Client: The site I want to bind mixes exposed strand edges, whose backbone groups need hydrogen-bond partners, with greasy helical surfaces bordered by arginines. How can one small protein satisfy both? The target is a Tox-MPTase4 domain-containing protein from Alphaproteobacteria.

Target sequence: MFYDANLGFRGSSIVKSGPAIFLEACGVGDIIDWPTSLDSEDAAELDRLRLDGHDVSRVGKKHLVSPSLDAVRATQLYRTLLHEIGHWRDWLEKVEMPSDQGEDYSTLYDRYFARPKSEREAFAHRYADNLRATLEKKGVIPFPRIEA

My starting minibinder, 71 residues long: MSKIYYAIFVKSEDGEKVLLLIAKELDLKIDPKEILEEYAKKILEAEGLKGLKVEVVVFREDDPDIEVEEL

The predicted pose of the binder on its target:
Amino acid sequence: MFYDANLGFRGSSIVKSGPAIFLEACGVGDIIDWPTSLDSEDAAELDRLRLDGHDVSRVGKKHLVSPSLDAVRATQLYRTLLHEIGHWRDWLEKVEMPSDQGEDYSTLYDRYFARPKSEREAFAHRYADNLRATLEKKGVIPFPRIEA
Amino acid sequence: MSKIYYAIFVKSEDGEKVLLLIAKELDLKIDPKEILEEYAKKILEAEGLKGLKVEVVVFREDDPDIEVEEL
Repeated sequence: MFYDANLGFRGSSIVKSGPAIFLEACGVGDIIDWPTSLDSEDAAELDRLRLDGHDVSRVGKKHLVSPSLDAVRATQLYRTLLHEIGHWRDWLEKVEMPSDQGEDYSTLYDRYFARPKSEREAFAHRYADNLRATLEKKGVIPFPRIEA
Repeated sequence: MSKIYYAIFVKSEDGEKVLLLIAKELDLKIDPKEILEEYAKKILEAEGLKGLKVEVVVFREDDPDIEVEEL
């Protein structure tokens, strides 16, 4: 998820502030309960999880997604992070950069959020796919996990 | 089990702030924050976004000392 946030410590001042990306992962061995009837967005996400290396199986009325370290890394580092950077780039190009050039911020803000959520998501998916291909071509990804 | 979040903070050299956050599962330590910072820098460079500083903050979802507020 991408939004403006404050990160702070209890009983103290704000430590970090600005646009933030929030990535959520499930636990190892968790059952992700997907209905047997999926809308087009959920079906596409299951397919993306399979492409990332997740083991997706059907057990009764559920789709079971079993996380592994390599599959979670592929999802988080090679797809979802790039998708959220896509949202940030979309915001920079349509709101911040024109505002810095003298266009009215409130007008740009309202125009940005008047776009359908599906259009913003489609942009972010396309951005992530293109950036992933660029990073693969440059040899930046994949990279082996490094333990501290 | 508690989730572990990684917050990625991106700043310009002139002090403008861009903040990125990565969440990950408690039982899976993907990579150290320094490696995630280096990776994020490579992404930004590949996208022509120069002069940005990257900072990753690692915290647990249930950390009693951490507060996250959506603005």

Consultant: Your binder pairs its second and fourth strands with those edges and lays its helix against the target's helices. Every structure and binding effect here is computed, not measured. Mutations always refer to the binder, and the residues they contact belong to the target.

Client: Round one is L28F/L36M/V57E. Binder Leu28, in a loop, touches target Val28, Leu69 and Val72; helical Leu36 grazes Leu77; and Val57, on strand three, meets Leu7.

Consultant: The predicted effect is neutral, so the start remains the running best. Phe28 reaches Gly27 and keeps Val28 but leaves Leu69 and Val72. Met36 stays peripheral, and Glu57 finds no steady partner.

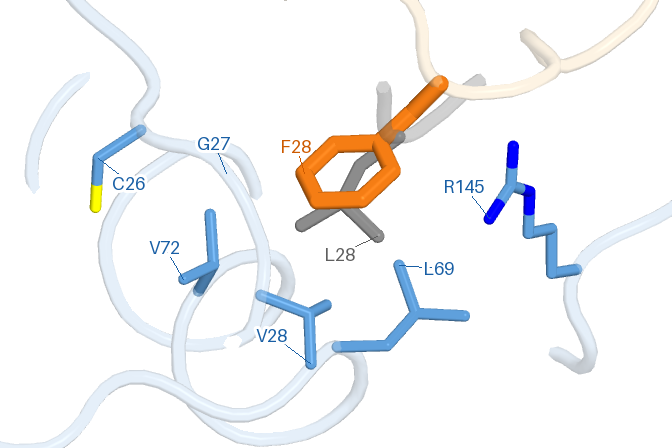
L28F near target Gly27, Val28, Leu69 and Val72, with the old side chain gray, the new one orange and target residues blue. Dashes in these pictures mark polar contacts in a single prediction; only those that persist from model to model count as bonds in the text.

Client: What about K29N/E47M? The loop backbone at Lys29 hydrogen-bonds to target Arg145. Glu47, on the helix, hydrogen-bonds to Tyr127 and touches Leu131.

Consultant: This pair has a positive predicted effect and is kept. Asn29 only brushes Arg145, while Met47 nestles among Ile85, Trp88, Arg89, Tyr127 and Leu131, its backbone bonding to Arg89. This largely hydrophobic pocket probably suits methionine better than a carboxylate, though neither mutation is tested alone.

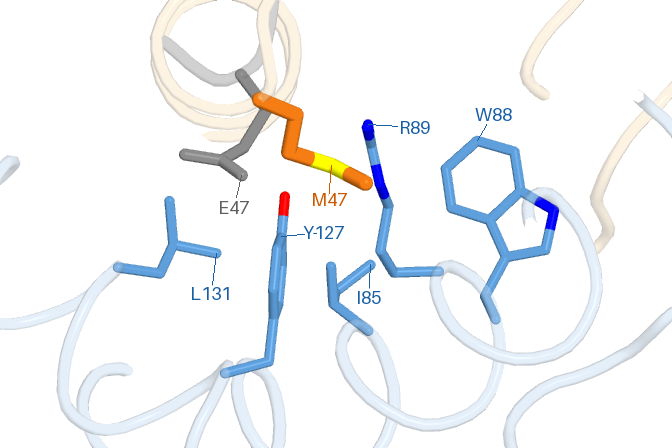
E47M among target Ile85, Trp88, Arg89, Tyr127 and Leu131.

Client: And F9Y, on strand one, where phenylalanine contacts target Leu7 and Lys16?

Consultant: Neutral in the prediction, and not adopted. Tyrosine keeps both contacts, and its hydroxyl apparently adds little.

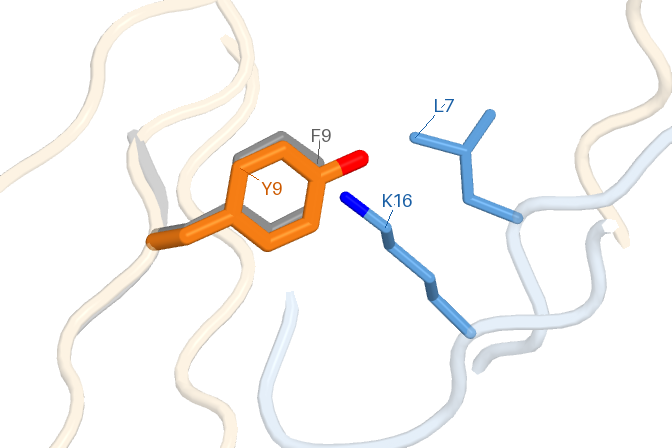
F9Y beside target Leu7 and Lys16.

Client: Round four is F9Y/K24N/F59L. Besides that same Phe9, it changes Lys24 on strand two, which skims target Leu23, Glu24 and Ala25, and Phe59 on strand three, which touches Leu7.

Consultant: The predicted effect is again neutral, and the running best stands. Asn24 meets Ala25 and Leu59 adds target Phe9, while Tyr9 loses Leu7, perhaps an even trade.

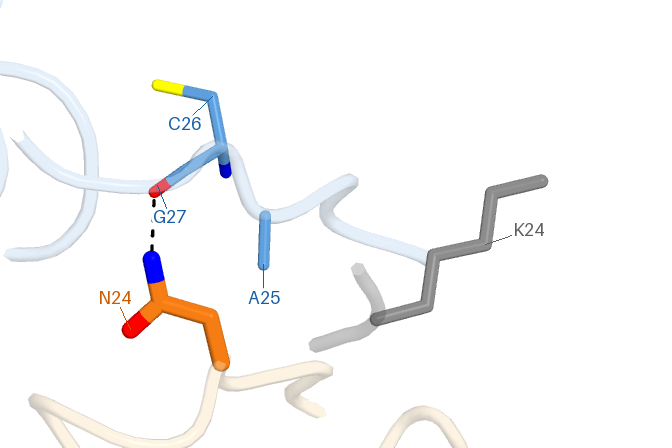
K24N near target Ala25, Cys26 and Gly27, with the old binder laid onto the new pose.

Client: How does K17I/K24E/P64A fare? Binder Lys17, in a loop, lies against target Lys16. Lys24 has only those glancing contacts, and Pro64 on strand four has no steady ones.

Consultant: All three carry forward, since the predicted effect is positive. Ile17 touches Lys16 without the like-charge repulsion. Binder Glu24 pairs its backbone with Leu23, contacts target Glu24 and hydrogen-bonds to the backbone of Ala25. Ala64 meets target Phe9, and strand four shifts its pairing along the target. Any of these could contribute.

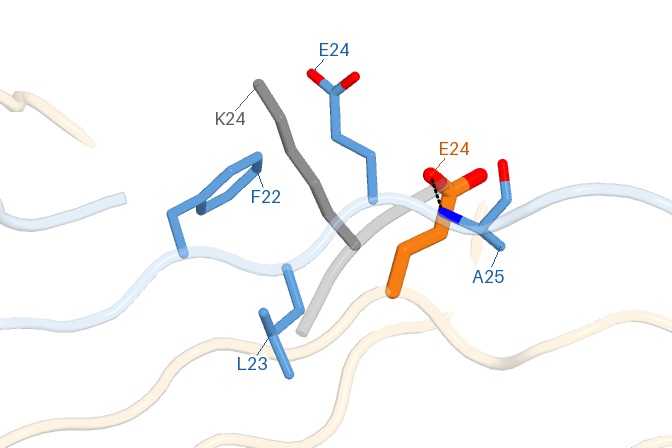
K24E alongside target Phe22, Leu23, Glu24 and Ala25.

Client: Next is Y39V/I66W. Helical Tyr39 hydrogen-bonds to the backbone of target Leu77 and sits among Leu81, Val140, Ile141 and Phe143. Ile66, on strand four, touches Leu7.

Consultant: Here the predicted effect is negative, and both are dropped. Val39 retains only Phe143, and binder Ile43 loses Leu82 and Ile85. Trp66 adds Phe22, but that probably cannot repay the loss of a ring that fills a hollow and bonds to its wall.

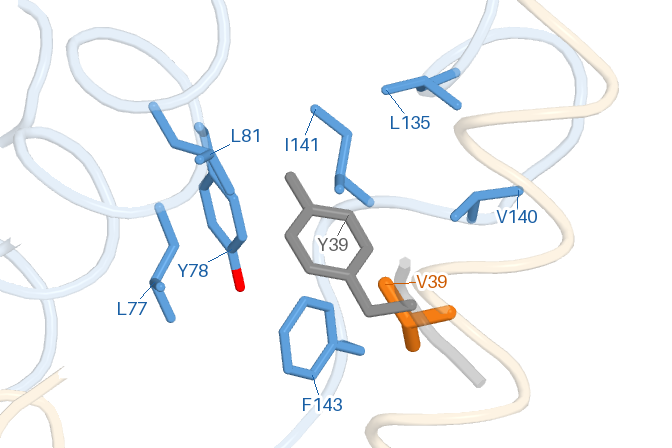
Y39V amid target Leu77, Leu81, Val140, Ile141 and Phe143.

Client: What of L19V/E24Q/F59Y? Leu19, on strand two, touches target Pro19, Ile21 and Trp88. Binder Glu24 bonds to Leu23 and Ala25, and Phe59 rests against Leu7.

Consultant: The running best stays, as the predicted effect is negative. Val19 loses Ile21, Gln24 keeps the strand pairing but loses the bond to Ala25, and Tyr59 trades Leu7 for target Phe9. New salt bridges to Lys16 and Arg10 elsewhere apparently do not compensate.

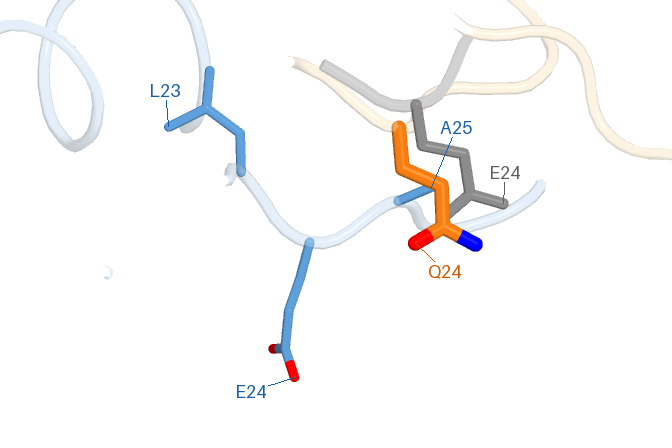
E24Q beside target Leu23, Glu24 and Ala25.

Client: Round eight is D31Y/E70V. Loop residue Asp31 forms a salt bridge with target Arg73, and Glu70 on strand four touches Tyr3.

Consultant: Their predicted effect is neutral, and neither is retained. Tyr31 hydrogen-bonds to Arg73 and reaches Leu77, plausibly offsetting the lost bridge. Val70 still meets Tyr3.

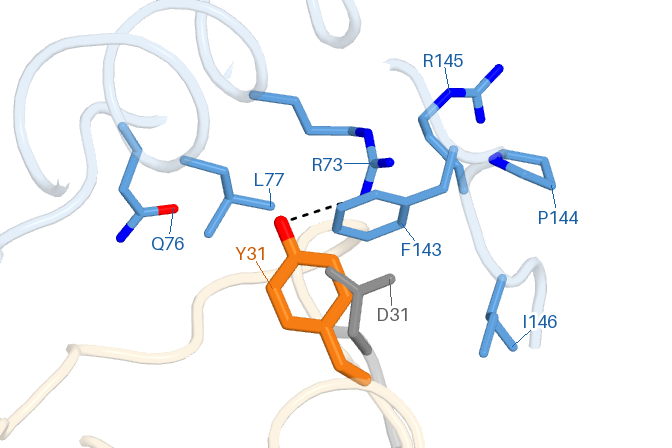
D31Y near target Arg73, Leu77, Arg145 and Ile146.

Client: And E25V/L28W, both in that loop? Glu25 grazes target Ala25, and Leu28 now touches only Val28.

Consultant: A positive predicted effect makes this the running best. Trp28 spans Gly27, Val28 and Leu69, with a backbone hydrogen bond to Arg145, and binder Leu26 gains Gly27. Val25 remains marginal, so the broad indole is the likelier cause, though it is not isolated. Phenylalanine here earlier missed Leu69.

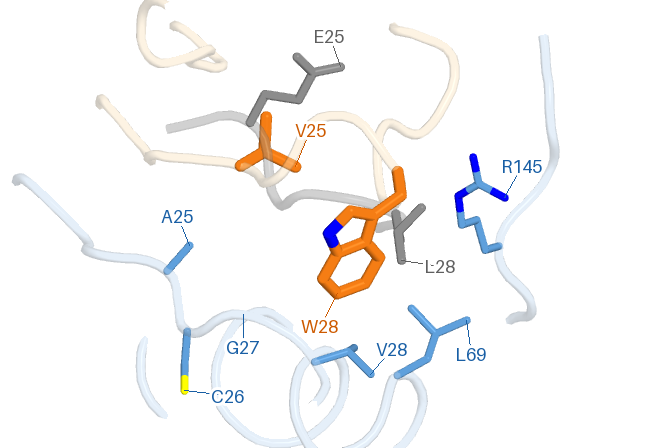
E25V/L28W by target Ala25, Gly27, Val28, Leu69 and Arg145.

Client: Then N29E/L71V. Asn29 now touches target Leu69 and hydrogen-bonds to Arg73. Terminal Leu71 pairs its backbone with Phe2 and lies against Phe2, Tyr3 and Asp4.

Consultant: The predicted effect is negative, so both are discarded. Glu29 turns to Arg145, and neighbouring Trp28 loses Val28 and Leu69. Val71 keeps the backbone pairing but rests against Phe113 instead. Either disturbance could be responsible, and a nearby arginine evidently does not guarantee an acid a salt bridge.

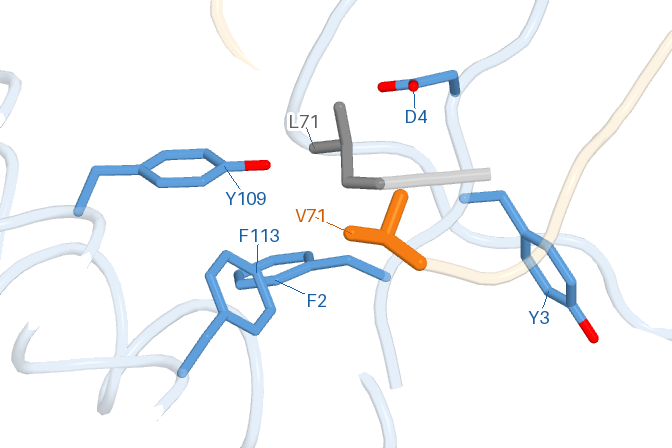
L71V near target Phe2, Tyr3, Asp4 and Phe113.

Client: What does V18L do? Val18, on strand two, hardly reaches target Pro19 and Trp88.

Consultant: Its predicted effect is neutral, and valine stays. Leucine is just as peripheral, so the extra carbon probably buries little.

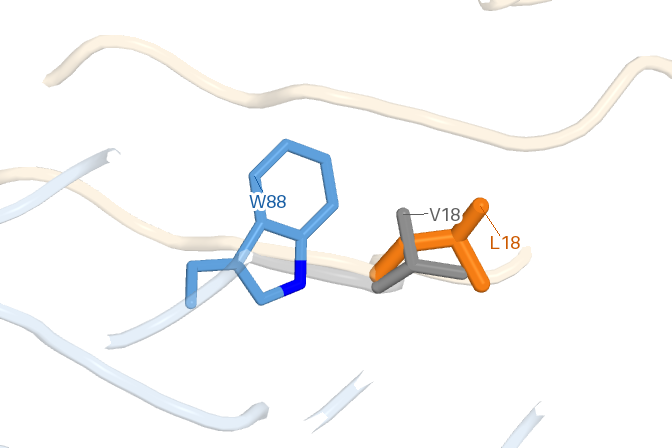
V18L near target Trp88.

Client: And L20F on the same strand? Leu20 makes backbone hydrogen bonds with target Pro19 and Ile21 and touches Ala20.

Consultant: Leucine stays, because the predicted effect is negative. Phe20 keeps those interactions and adds Ala5, Ser17 and Gly18. Elsewhere, binder Lys11 approaches the like-charged Lys16, and Leu71 loses its side-chain contact with Phe2. The ring may shift the fit, but its own contacts do not explain the result.

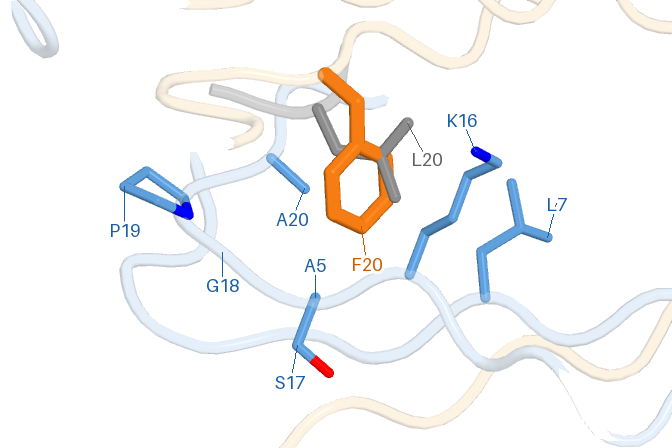
L20F among target Ala5, Ser17, Gly18, Pro19 and Ala20.

Client: Next door is L21V. Leu21 contacts target Ile21, Leu23 and Leu81.

Consultant: This single mutation has a positive predicted effect and joins the running best. Val21 keeps Ile21 and Leu81, while binder Tyr5, Leu19 and Leu20 gain Phe22, Pro19 and Leu7 respectively, and some other contacts lapse. A compact, beta-branched residue favors strand geometry and may let the chains settle together.

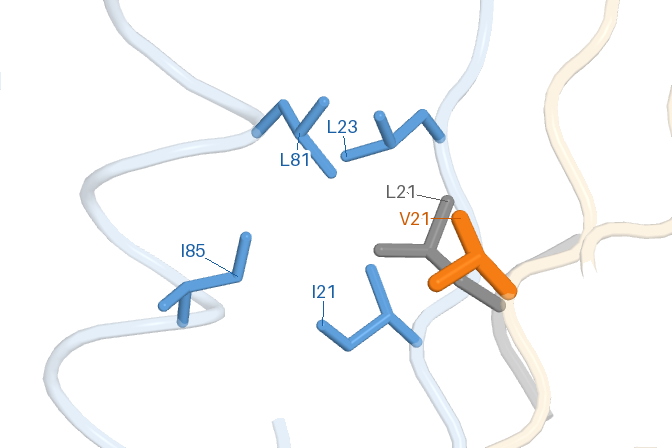
L21V facing target Ile21, Leu23, Leu81 and Ile85.

Client: How about W28L/N29L/M47E? Trp28 covers target Gly27, Val28 and Leu69, Asn29 bonds to Arg73, and Met47 fills the pocket beside Trp88.

Consultant: Together they give a negative predicted effect and are set aside. Leu28 has no steady contact, Leu29 only skims Arg73, and binder Asp31 loses its salt bridge. Glu47 regains its bond to Tyr127 but abandons Ile85, Trp88 and Arg89. This fits the earlier gains without separating their causes.

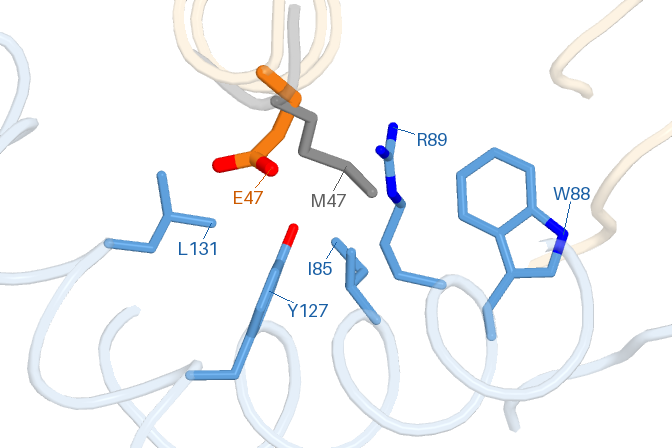
M47E among target Ile85, Trp88, Arg89, Tyr127 and Leu131.

Client: What happens with L20V/V21R? Leu20 now touches target Leu7 and Lys16 while pairing with Pro19 and Ile21, and Val21 meets Ile21 and Leu81.

Consultant: The predicted effect is strongly negative, leaving the running best unchanged. Both new residues make only faint contact, and position 20 loses its backbone pairing. A long, charged arginine in this hydrophobic seam probably pries the strands apart, though Val20 may share the blame.

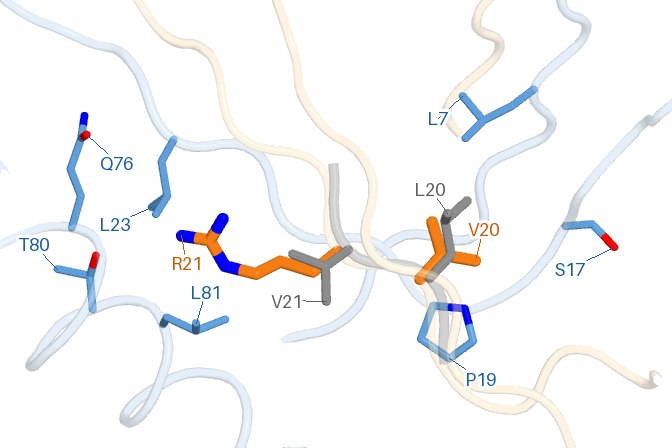
L20V/V21R near target Leu7, Pro19, Leu23, Gln76 and Leu81.

Client: And V18F/V21M? Val18 brushes target Lys16, Pro19 and Trp88, and Val21 again starts against Ile21 and Leu81.

Consultant: This pair is rejected with a large negative predicted effect. Phe18 stays marginal, Met21 keeps only Leu81, and binder Asn29 loses its bond to Arg73. Position 21 may dislike length even without charge, although the ring at 18 could also matter.

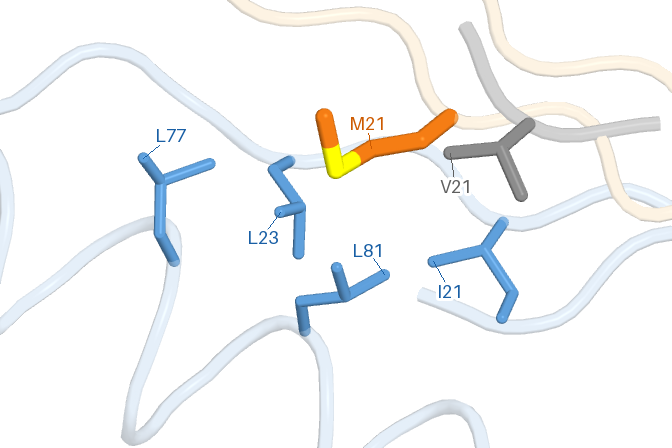
V21M facing target Ile21, Leu23, Leu77 and Leu81.

Client: Which design comes out best overall?

Consultant: The one from round thirteen, carrying K17I/L21V/K24E/E25V/L28W/K29N/E47M/P64A. Its predicted binding is far better than the start's, and its interface is modelled with confidence.

Final sequence: MSKIYYAIFVKSEDGEIVLLVIAEVLDWNIDPKEILEEYAKKILEAMGLKGLKVEVVVFREDDADIEVEEL

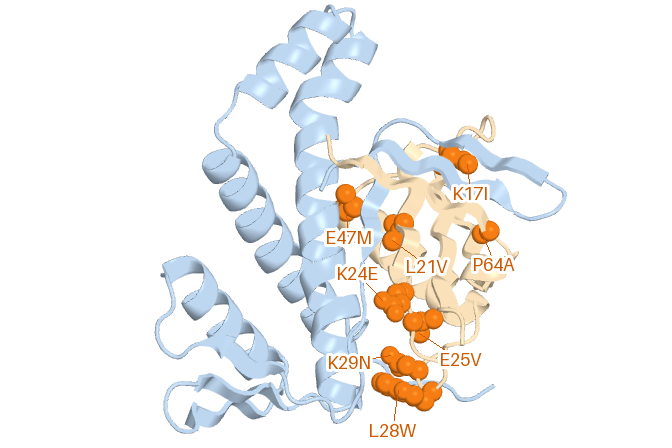
The final complex, with the target pale blue, the binder pale orange and side chains that differ from the start as orange spheres.

Client: So what does this target want from a binder?

Consultant: The predictions favor backbone pairing along both target edges, Pro19 to Leu23 and Phe2 to Arg10, supported by closely fitting side chains. On the binder's second strand, that means leucines at 19 and 20, a compact valine at 21 and a glutamate at 24 that can bond to the target backbone, with an uncharged residue at nearby 17 facing Lys16.

In the loop, they favor a broad aromatic at 28, with Asn29 and Asp31 as polar partners for target Arg73. On the helix, they favor tyrosine at 39 and a flexible hydrophobic residue at 47. The preferences at 20 and 21 rest on single mutations, while the others are inferred from combinations and contacts.

They disfavor phenylalanine at 20, long or charged residues at 21, a small residue at 39, and probably acids at 29 and 47. Fit appears to matter more here than simply adding contacts.